Minibinder mutations against a NadR/Ttd14 AAA domain-containing protein

The target is a NadR/Ttd14 AAA domain-containing protein from Gemmatimonadota.

Target sequence: MTRLRRVVITGSESVGKTTLGLQLAAHYHVLCVPEYVREFTRLKGTPPVLADREGLARGQASYEDEYIDRSRALGNTLLLHDTDLVSNVAYSHHYFGDCPPALEALAIARRADHYLLLDIDVPWIADGVRDRGDRREEMHTLFVTTLDRLGAPYTIVRGDWPERLSIATNLIDTLLSSPPSPFNLADHE

Starting binder: SRLEAALARMLNYFQIALMAAEDGDPDDVAPFLSDGEATERLIERFGQPLTNFDPDHLREQLEALLDERPDAPPEVRERVRRLFDRFIEAAERR

A model of the two together, with the target as the first chain:
Amino acid sequence: MTRLRRVVITGSESVGKTTLGLQLAAHYHVLCVPEYVREFTRLKGTPPVLADREGLARGQASYEDEYIDRSRALGNTLLLHDTDLVSNVAYSHHYFGDCPPALEALAIARRADHYLLLDIDVPWIADGVRDRGDRREEMHTLFVTTLDRLGAPYTIVRGDWPERLSIATNLIDTLLSSPPSPFNLADHE
Amino acid sequence: SRLEAALARMLNYFQIALMAAEDGDPDDVAPFLSDGEATERLIERFGQPLTNFDPDHLREQLEALLDERPDAPPEVRERVRRLFDRFIEAAERR
Repeated sequence: MTRLRRVVITGSESVGKTTLGLQLAAHYHVLCVPEYVREFTRLKGTPPVLADREGLARGQASYEDEYIDRSRALGNTLLLHDTDLVSNVAYSHHYFGDCPPALEALAIARRADHYLLLDIDVPWIADGVRDRGDRREEMHTLFVTTLDRLGAPYTIVRGDWPERLSIATNLIDTLLSSPPSPFNLADHE
Repeated sequence: SRLEAALARMLNYFQIALMAAEDGDPDDVAPFLSDGEATERLIERFGQPLTNFDPDHLREQLEALLDERPDAPPEVRERVRRLFDRFIEAAERR
């Protein structure tokens, strides 16, 4: 009866996506889907190239399916994702200048219920390493444009860590108190 | 069981942290691994009585995960082991 809601943490590189995902998963006592590109890169031994885009999308979808099944078996009502296929569309445009229509269609079909887009404001970085602002801002704009174009609802998460966590938990608490969409993929057996 | 669910969550979180650390951006996970808040939430959730658990079997699962991640930095791998030890210690006291 209870439907599984899916929330994706997304955004530019080095903005704390993985940390926020882990903190939220621990807070709600739920699972978080790993980012498949990390495993792909480890197995391949080199960074992804243009020809790898379909394999990356399939691998991420396979991770999603596995964790949806595990979440349902645990009786969970929430599943977090460290990135997803909509995120891959934005990365594809950023690194390769385009994205195949088949991959965009797959991303649309697998959209999550909500996206937490981490902003590129002053990142908390423990060792003080700072990203170049021009590439991060360009990439952030691509994420916003992609989320809008693919009809993916999102909330921008900004501020220091307590502020980011507060924004994310308020959004998720609100989402969990709302009726699920009748066309949510996670609602099917 | 509650133990199986807690273990599944803990191993899931460790896998994600190890994978991120392999890619050379430890700042993306350093707060989780060094920050006590997330770790303490995991430990506090094991404060209920547990039965029929075998610490050696659970450690085998952790070591299998670490064997899959040989490229993660040694300090991250050791932190994961210490967090697991605290999880087991909390479970044994309950």

All structures and effects on binding here are computed, reflecting how a prediction model judges the interface, and none is measured.

Round 1 makes Arg9Trp and Asn12Gln in the binder's first helix. Arg9 lies against target His29 and Val30, while Asn12 touches target Leu31 and hydrogen-bonds to the Cys32 backbone. The variant ranks far lower than the starting binder, which remains the parent sequence. No reliable pose emerges. Tryptophan may be too bulky, or the longer glutamine may misplace the hydrogen bond.

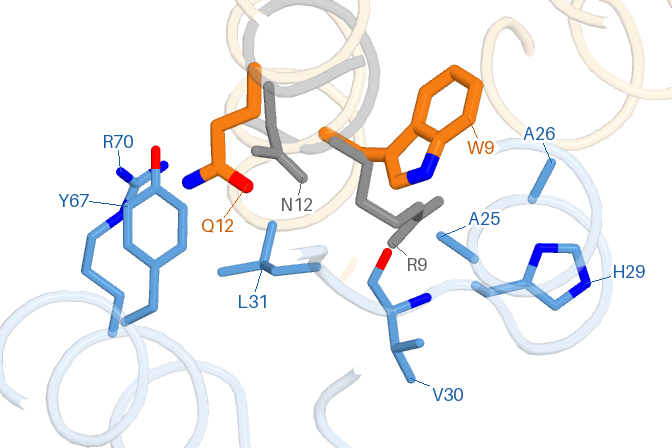
Arg9Trp and Asn12Gln overlaid on the parent pose, with old side chains gray, new ones orange and target residues, including His29, Val30 and Leu31, blue. Dashes in these pictures mark polar contacts in a single prediction; the text follows the consensus of the predictions, so the two can differ.

Round 2 combines Ala5Asp, Met19Gln and Ala38Ser. In the first helix, Ala5 grazes target Leu74 and Met19 rests on target Pro34, Arg38 and Glu39; Ala38, in the third, has no steady contact. The modelled interface deteriorates sharply, and the mutations are dropped. The binder cannot be placed with confidence, possibly because polar glutamine replaces methionine's hydrophobic packing poorly.

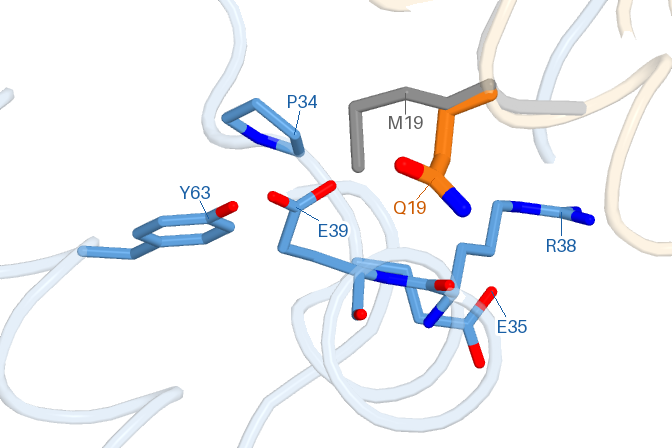
Met19Gln overlaid on the parent pose, near target Pro34, Arg38 and Glu39.

Round 3 puts a mutation in each of the first three helices: Tyr13Phe, Asp28Ile and Arg45Lys. Tyr13 contacts target Leu22, Ala25 and Ala26 and hydrogen-bonds to the Ala25 and Val30 backbone. Asp28 meets target Thr18 and Thr19 and forms a salt bridge with Arg38, while Arg45 touches and hydrogen-bonds to target His29. The ranking is essentially unchanged, so the parent sequence stays. In a shifted pose, Phe13 keeps target Leu22 and Ala26, Ile28 reaches target Trp161, and Lys45 has no steady partner. New first-helix packing against target Leu74, Tyr67 and Pro34 may offset the lost polar contacts.

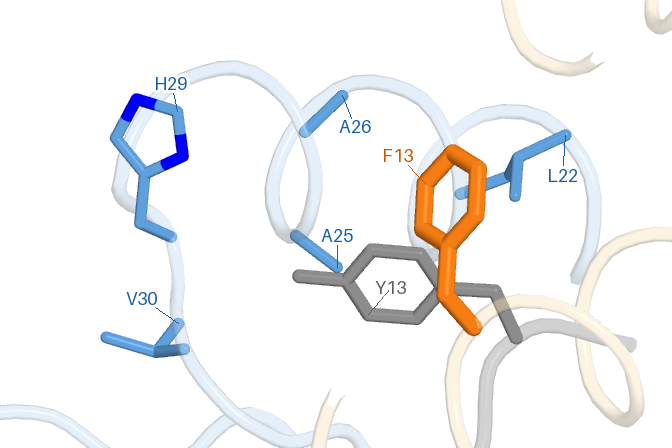
Tyr13Phe with target Leu22, Ala25, Ala26 and Val30.

Round 4 tries Asn12Asp and Asp27Gln. Asn12 bonds to the backbone of target Cys32, and Asp27, in the second helix, only brushes target Thr19 and Trp124. The pair is expected to reduce affinity greatly and is discarded. There is no dependable pose to inspect, but aspartate cannot donate a hydrogen bond as asparagine can, which may matter here.

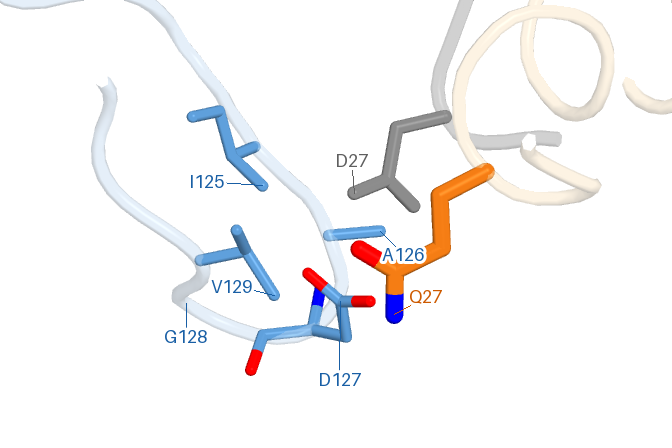
Asp27Gln overlaid on the parent pose, beside target Ile125 through Val129.

Round 5 brings Asp35Ser and Glu68Arg. Asp35 sits in a loop without a steady target partner, and Glu68, in the fourth helix, skims target Arg42. The variant underperforms badly in silico and is set aside. Its placement is uncertain. Arg68 might repel target Arg42, though such faint contacts do not explain so large a loss.

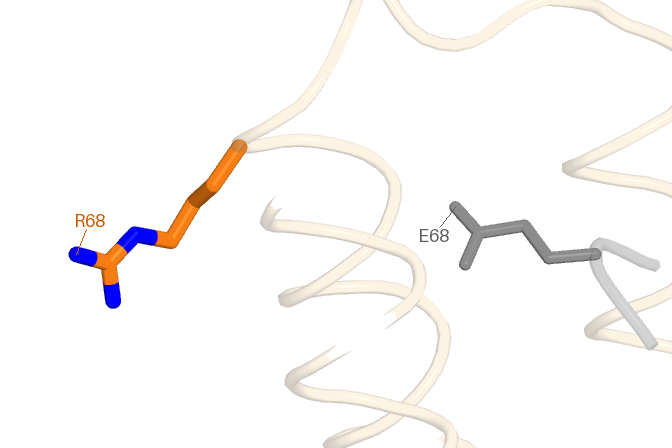
Glu68Arg overlaid on the parent pose, with no target residue close enough to draw.

Round 6 pairs Gln15Gly with Asp35Glu. Gln15, in the first helix, hydrogen-bonds to target Tyr67, while Asp35 makes no lasting contact. This variant ranks far lower, leaving the parent sequence in place. The model finds no convincing pose. Glycine cannot make the side-chain bond and tends to loosen helices, either of which could contribute.

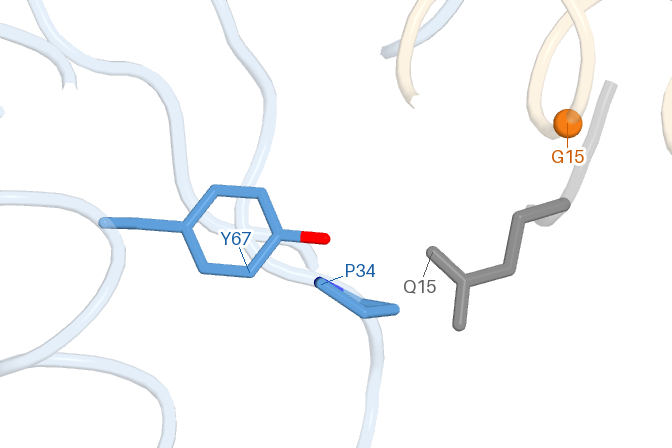
Gln15Gly with target Pro34 and Tyr67.

Round 7 makes Ile16Val, Val29Ala and Glu68Ile. Ile16, in the first helix, nestles among target Leu22, Cys32 and Pro34. Val29, in the second, bonds through its backbone to target Thr19, and Glu68 lightly touches target Arg42. The set is expected to hurt binding severely and is not kept. No trustworthy pose results. Shortening Ile16 may leave a gap in the hydrophobic contact, although the other mutations could share responsibility.

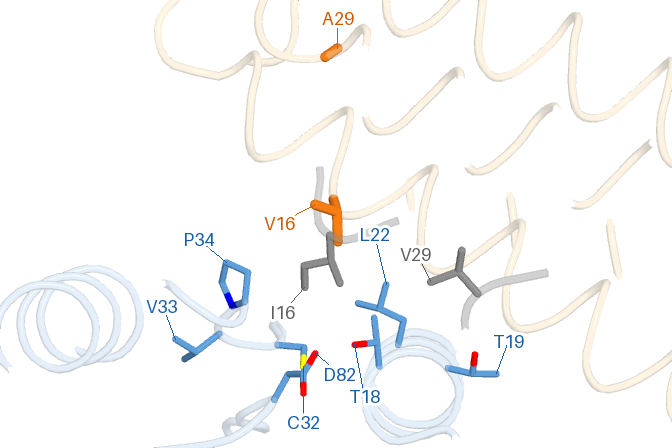
Ile16Val and Val29Ala with target Thr19, Leu22, Cys32 and Pro34.

Round 8 tests Arg9Glu and Asp25Trp. Arg9 leans on target His29 and Val30, and the loop residue Asp25 hydrogen-bonds to target Ser14. The modelled interface deteriorates greatly, so neither is retained. With the pose unresolved, plausible causes are a carboxylate beside a partly nonpolar patch and a large ring replacing a small polar contact.

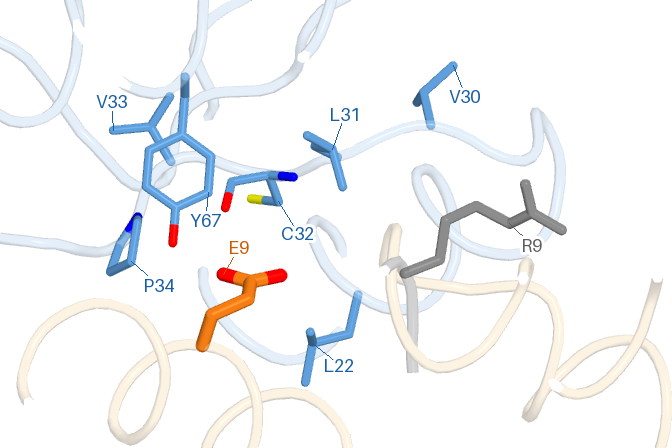
Arg9Glu overlaid on the parent pose, near target Val30, Leu31 and Cys32.

Round 9 introduces Arg9Leu, Phe32Val and Ala38Ser. Arg9 contacts target His29 and Val30, Phe32 in the second helix rests on target Leu22, and Ala38 has no steady partner. The variant ranks higher and becomes the parent sequence. Leu9 keeps the old contacts and adds target Leu31, and Val32 touches target Thr19 as well as Leu22. Ser38 stays unengaged, and binder Arg45 loses its hydrogen bond to target His29. Moderately sized aliphatic side chains may fit these patches better, though no mutation is isolated.

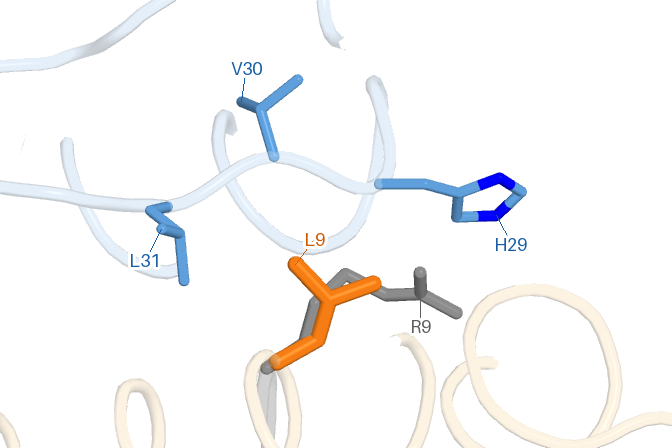
Arg9Leu with target His29, Val30 and Leu31.

Round 10 makes Ala20Trp and Val32Tyr. Ala20, in the first helix, sits against target Thr18, and Val32 against target Thr19 and Leu22. In silico the pair heavily underperforms the new parent sequence and is dropped. The binder has no well-defined placement, suggesting that one or both rings crowd this target helix.

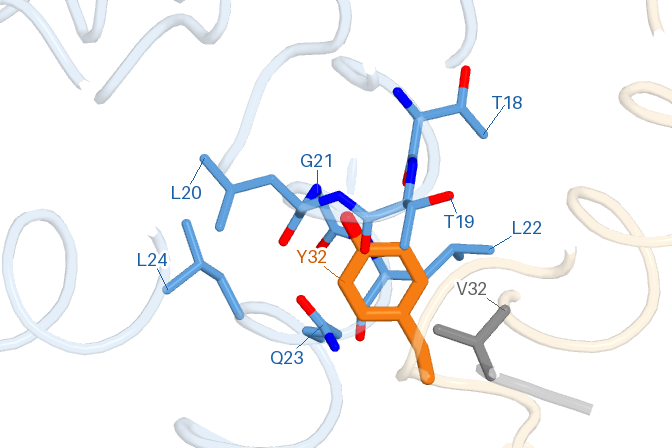
Val32Tyr overlaid on the parent pose, near target Thr19, Leu22 and Gln23.

Round 11 combines Ala5Asp and Glu37Pro. Ala5 just reaches target Leu74, and Glu37, in the third helix, has no consistent contact. The modelled interface improves, and both mutations carry forward. Asp5 now packs against target Leu74 and Pro37 against target Ala26. Binder Leu9 also gains target Leu74, and binder Arg41 gains target His29, so broader packing is a likely reason. Since Ala5Asp and Ala38Ser have now both been tolerated, Met19Gln looks the likeliest cause of the round 2 loss, although the backgrounds differ.

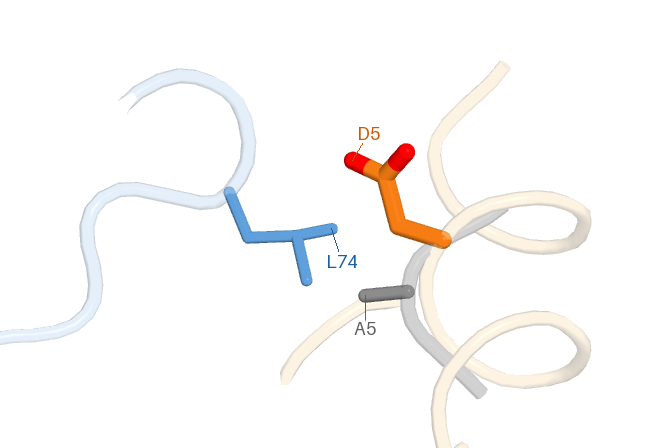
Ala5Asp with target Leu74.

Round 12 tries Asp5Gln and Arg45Pro. Asp5 lies on target Leu74, and Arg45 at this stage hydrogen-bonds to target Asn76 and the His29 backbone. The pair is expected to enhance affinity and joins the parent sequence. Gln5 keeps the packing and adds a hydrogen bond to the backbone of target Leu74, while Pro45 only grazes target His29. Binder Leu9 loses target Leu31 and Leu74, and binder Arg41 stops packing against target His29. Glutamine's longer reach and ability to donate a hydrogen bond may outweigh these losses, but proline's share is unknown.

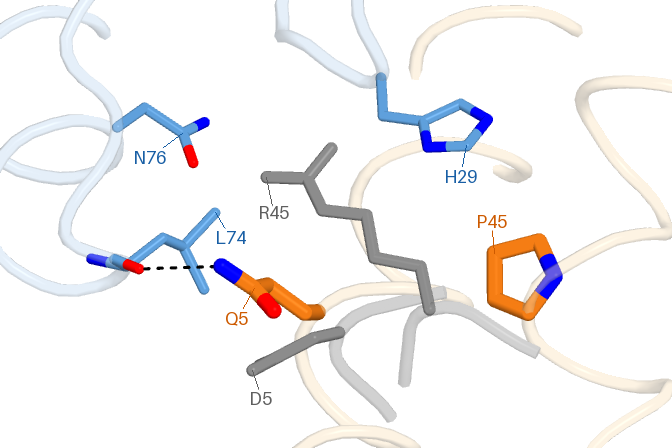
Arg45Pro and Asp5Gln, with the earlier binder overlaid on the new pose, near target His29, Leu74 and Asn76.

Round 13 brings Asp28Ile and Arg41Gln. Asp28 now only brushes target Thr19. Arg41, in the third helix, lies across target Ala26 and His27, hydrogen-bonds to the His27 backbone, and uses its own backbone to bond to target His29. The variant ranks much lower and is discarded. The pose shifts, with Ile28 on target Thr19 and Trp161 and Gln41 scarcely reaching target His29. The first helix gains some packing, but binder Leu9 and Val32 lose target His29 and Thr19, respectively. Because Asp28Ile was part of a neutral set in round 3, losing the arginine's contacts seems the likelier cause.

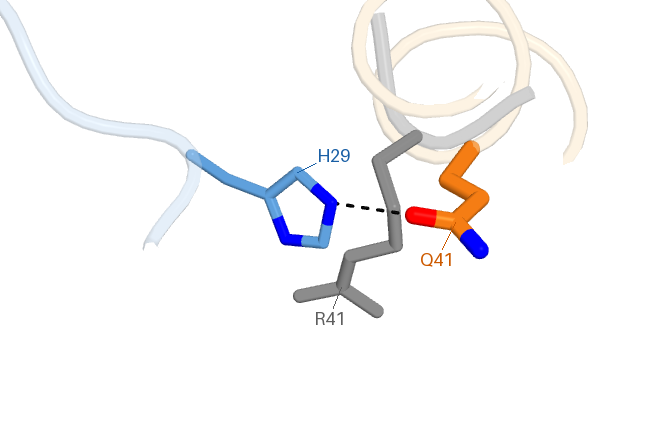
Arg41Gln, with the earlier binder overlaid on the new pose, beside target His29.

Round 14 pairs Tyr13Phe with Ala20Pro. Tyr13 now contacts only target Leu22, and Ala20 touches target Thr18. The mutations are expected to hurt binding greatly, and the parent sequence stands. Phe13 keeps its contact, while Pro20 meets target Arg42 and bonds through its backbone to target Arg38. Binder Asp23 loses its salt bridge to that arginine and approaches the like-charged target Glu13, and binder Val29 takes over from Val32 on target Leu22. Proline probably distorts the first helix.

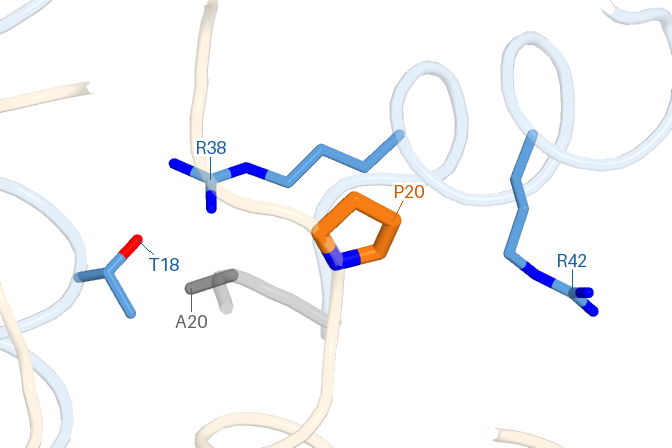
Ala20Pro with target Thr18, Arg38 and Arg42.

Round 15 makes Tyr13Phe and Leu42Met. Tyr13 rests on target Leu22, and Leu42, in the third helix, skims target Ala26. The variant underperforms in silico and is not adopted. Phe13 still touches target Leu22, Met42 settles against target Ala26, and binder Leu9 and Val32 gain target Leu31 and Gln23, respectively. These added contacts do not explain the decline.

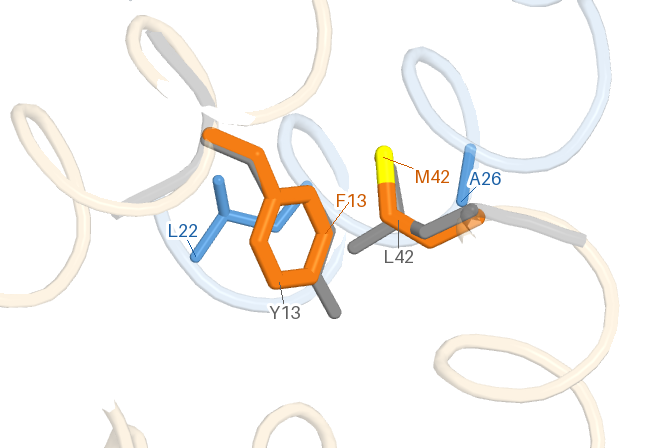
Tyr13Phe and Leu42Met with target Leu22 and Ala26.

The best design comes from round 12 and carries Ala5Gln, Arg9Leu, Phe32Val, Glu37Pro, Ala38Ser and Arg45Pro. It ranks far higher than the start, and its interface is predicted with confidence.

Final binder: SRLEQALALMLNYFQIALMAAEDGDPDDVAPVLSDGPSTERLIEPFGQPLTNFDPDHLREQLEALLDERPDAPPEVRERVRRLFDRFIEAAERR

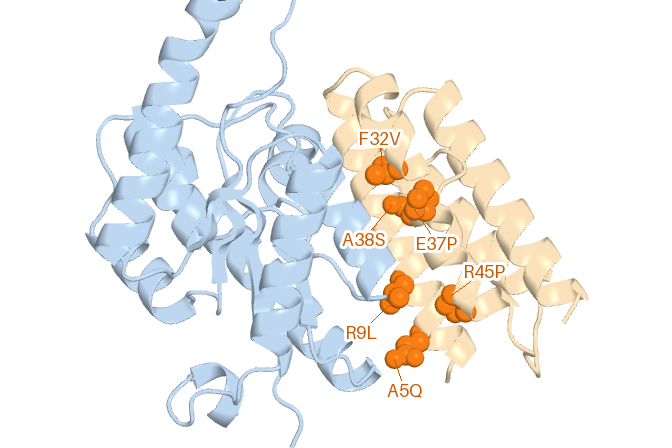
The final complex, with the target pale blue, the binder pale orange and side chains that differ from the start as orange spheres.

Since every round changes several residues, preferences at single positions are inferences. The predictions favor a first helix with a hydrophobic face: Leu9 on target His29 and Val30, Tyr13 on target Leu22, Ile16 among target Leu22, Cys32 and Pro34, and Met19 on target Pro34 and Arg38. Neutral amides border that face, with binder Gln5 and Asn12 bonding to the target backbone at Leu74 and Cys32, and binder Gln15 to target Tyr67.

They also favor compact side chains at binder positions 20 and 32, facing target Thr18, Thr19 and Leu22, and a long hydrogen-bond donor such as arginine at 41, across target Ala26 and His27. Binder Asp23 and Arg69 supply opposite charges for target Arg38 and Glu39. The predictions argue against large rings at 9, 20 or 32, acids at 9 or 12, a shorter side chain at 16, a polar one at 19, and glycine or proline within the first helix.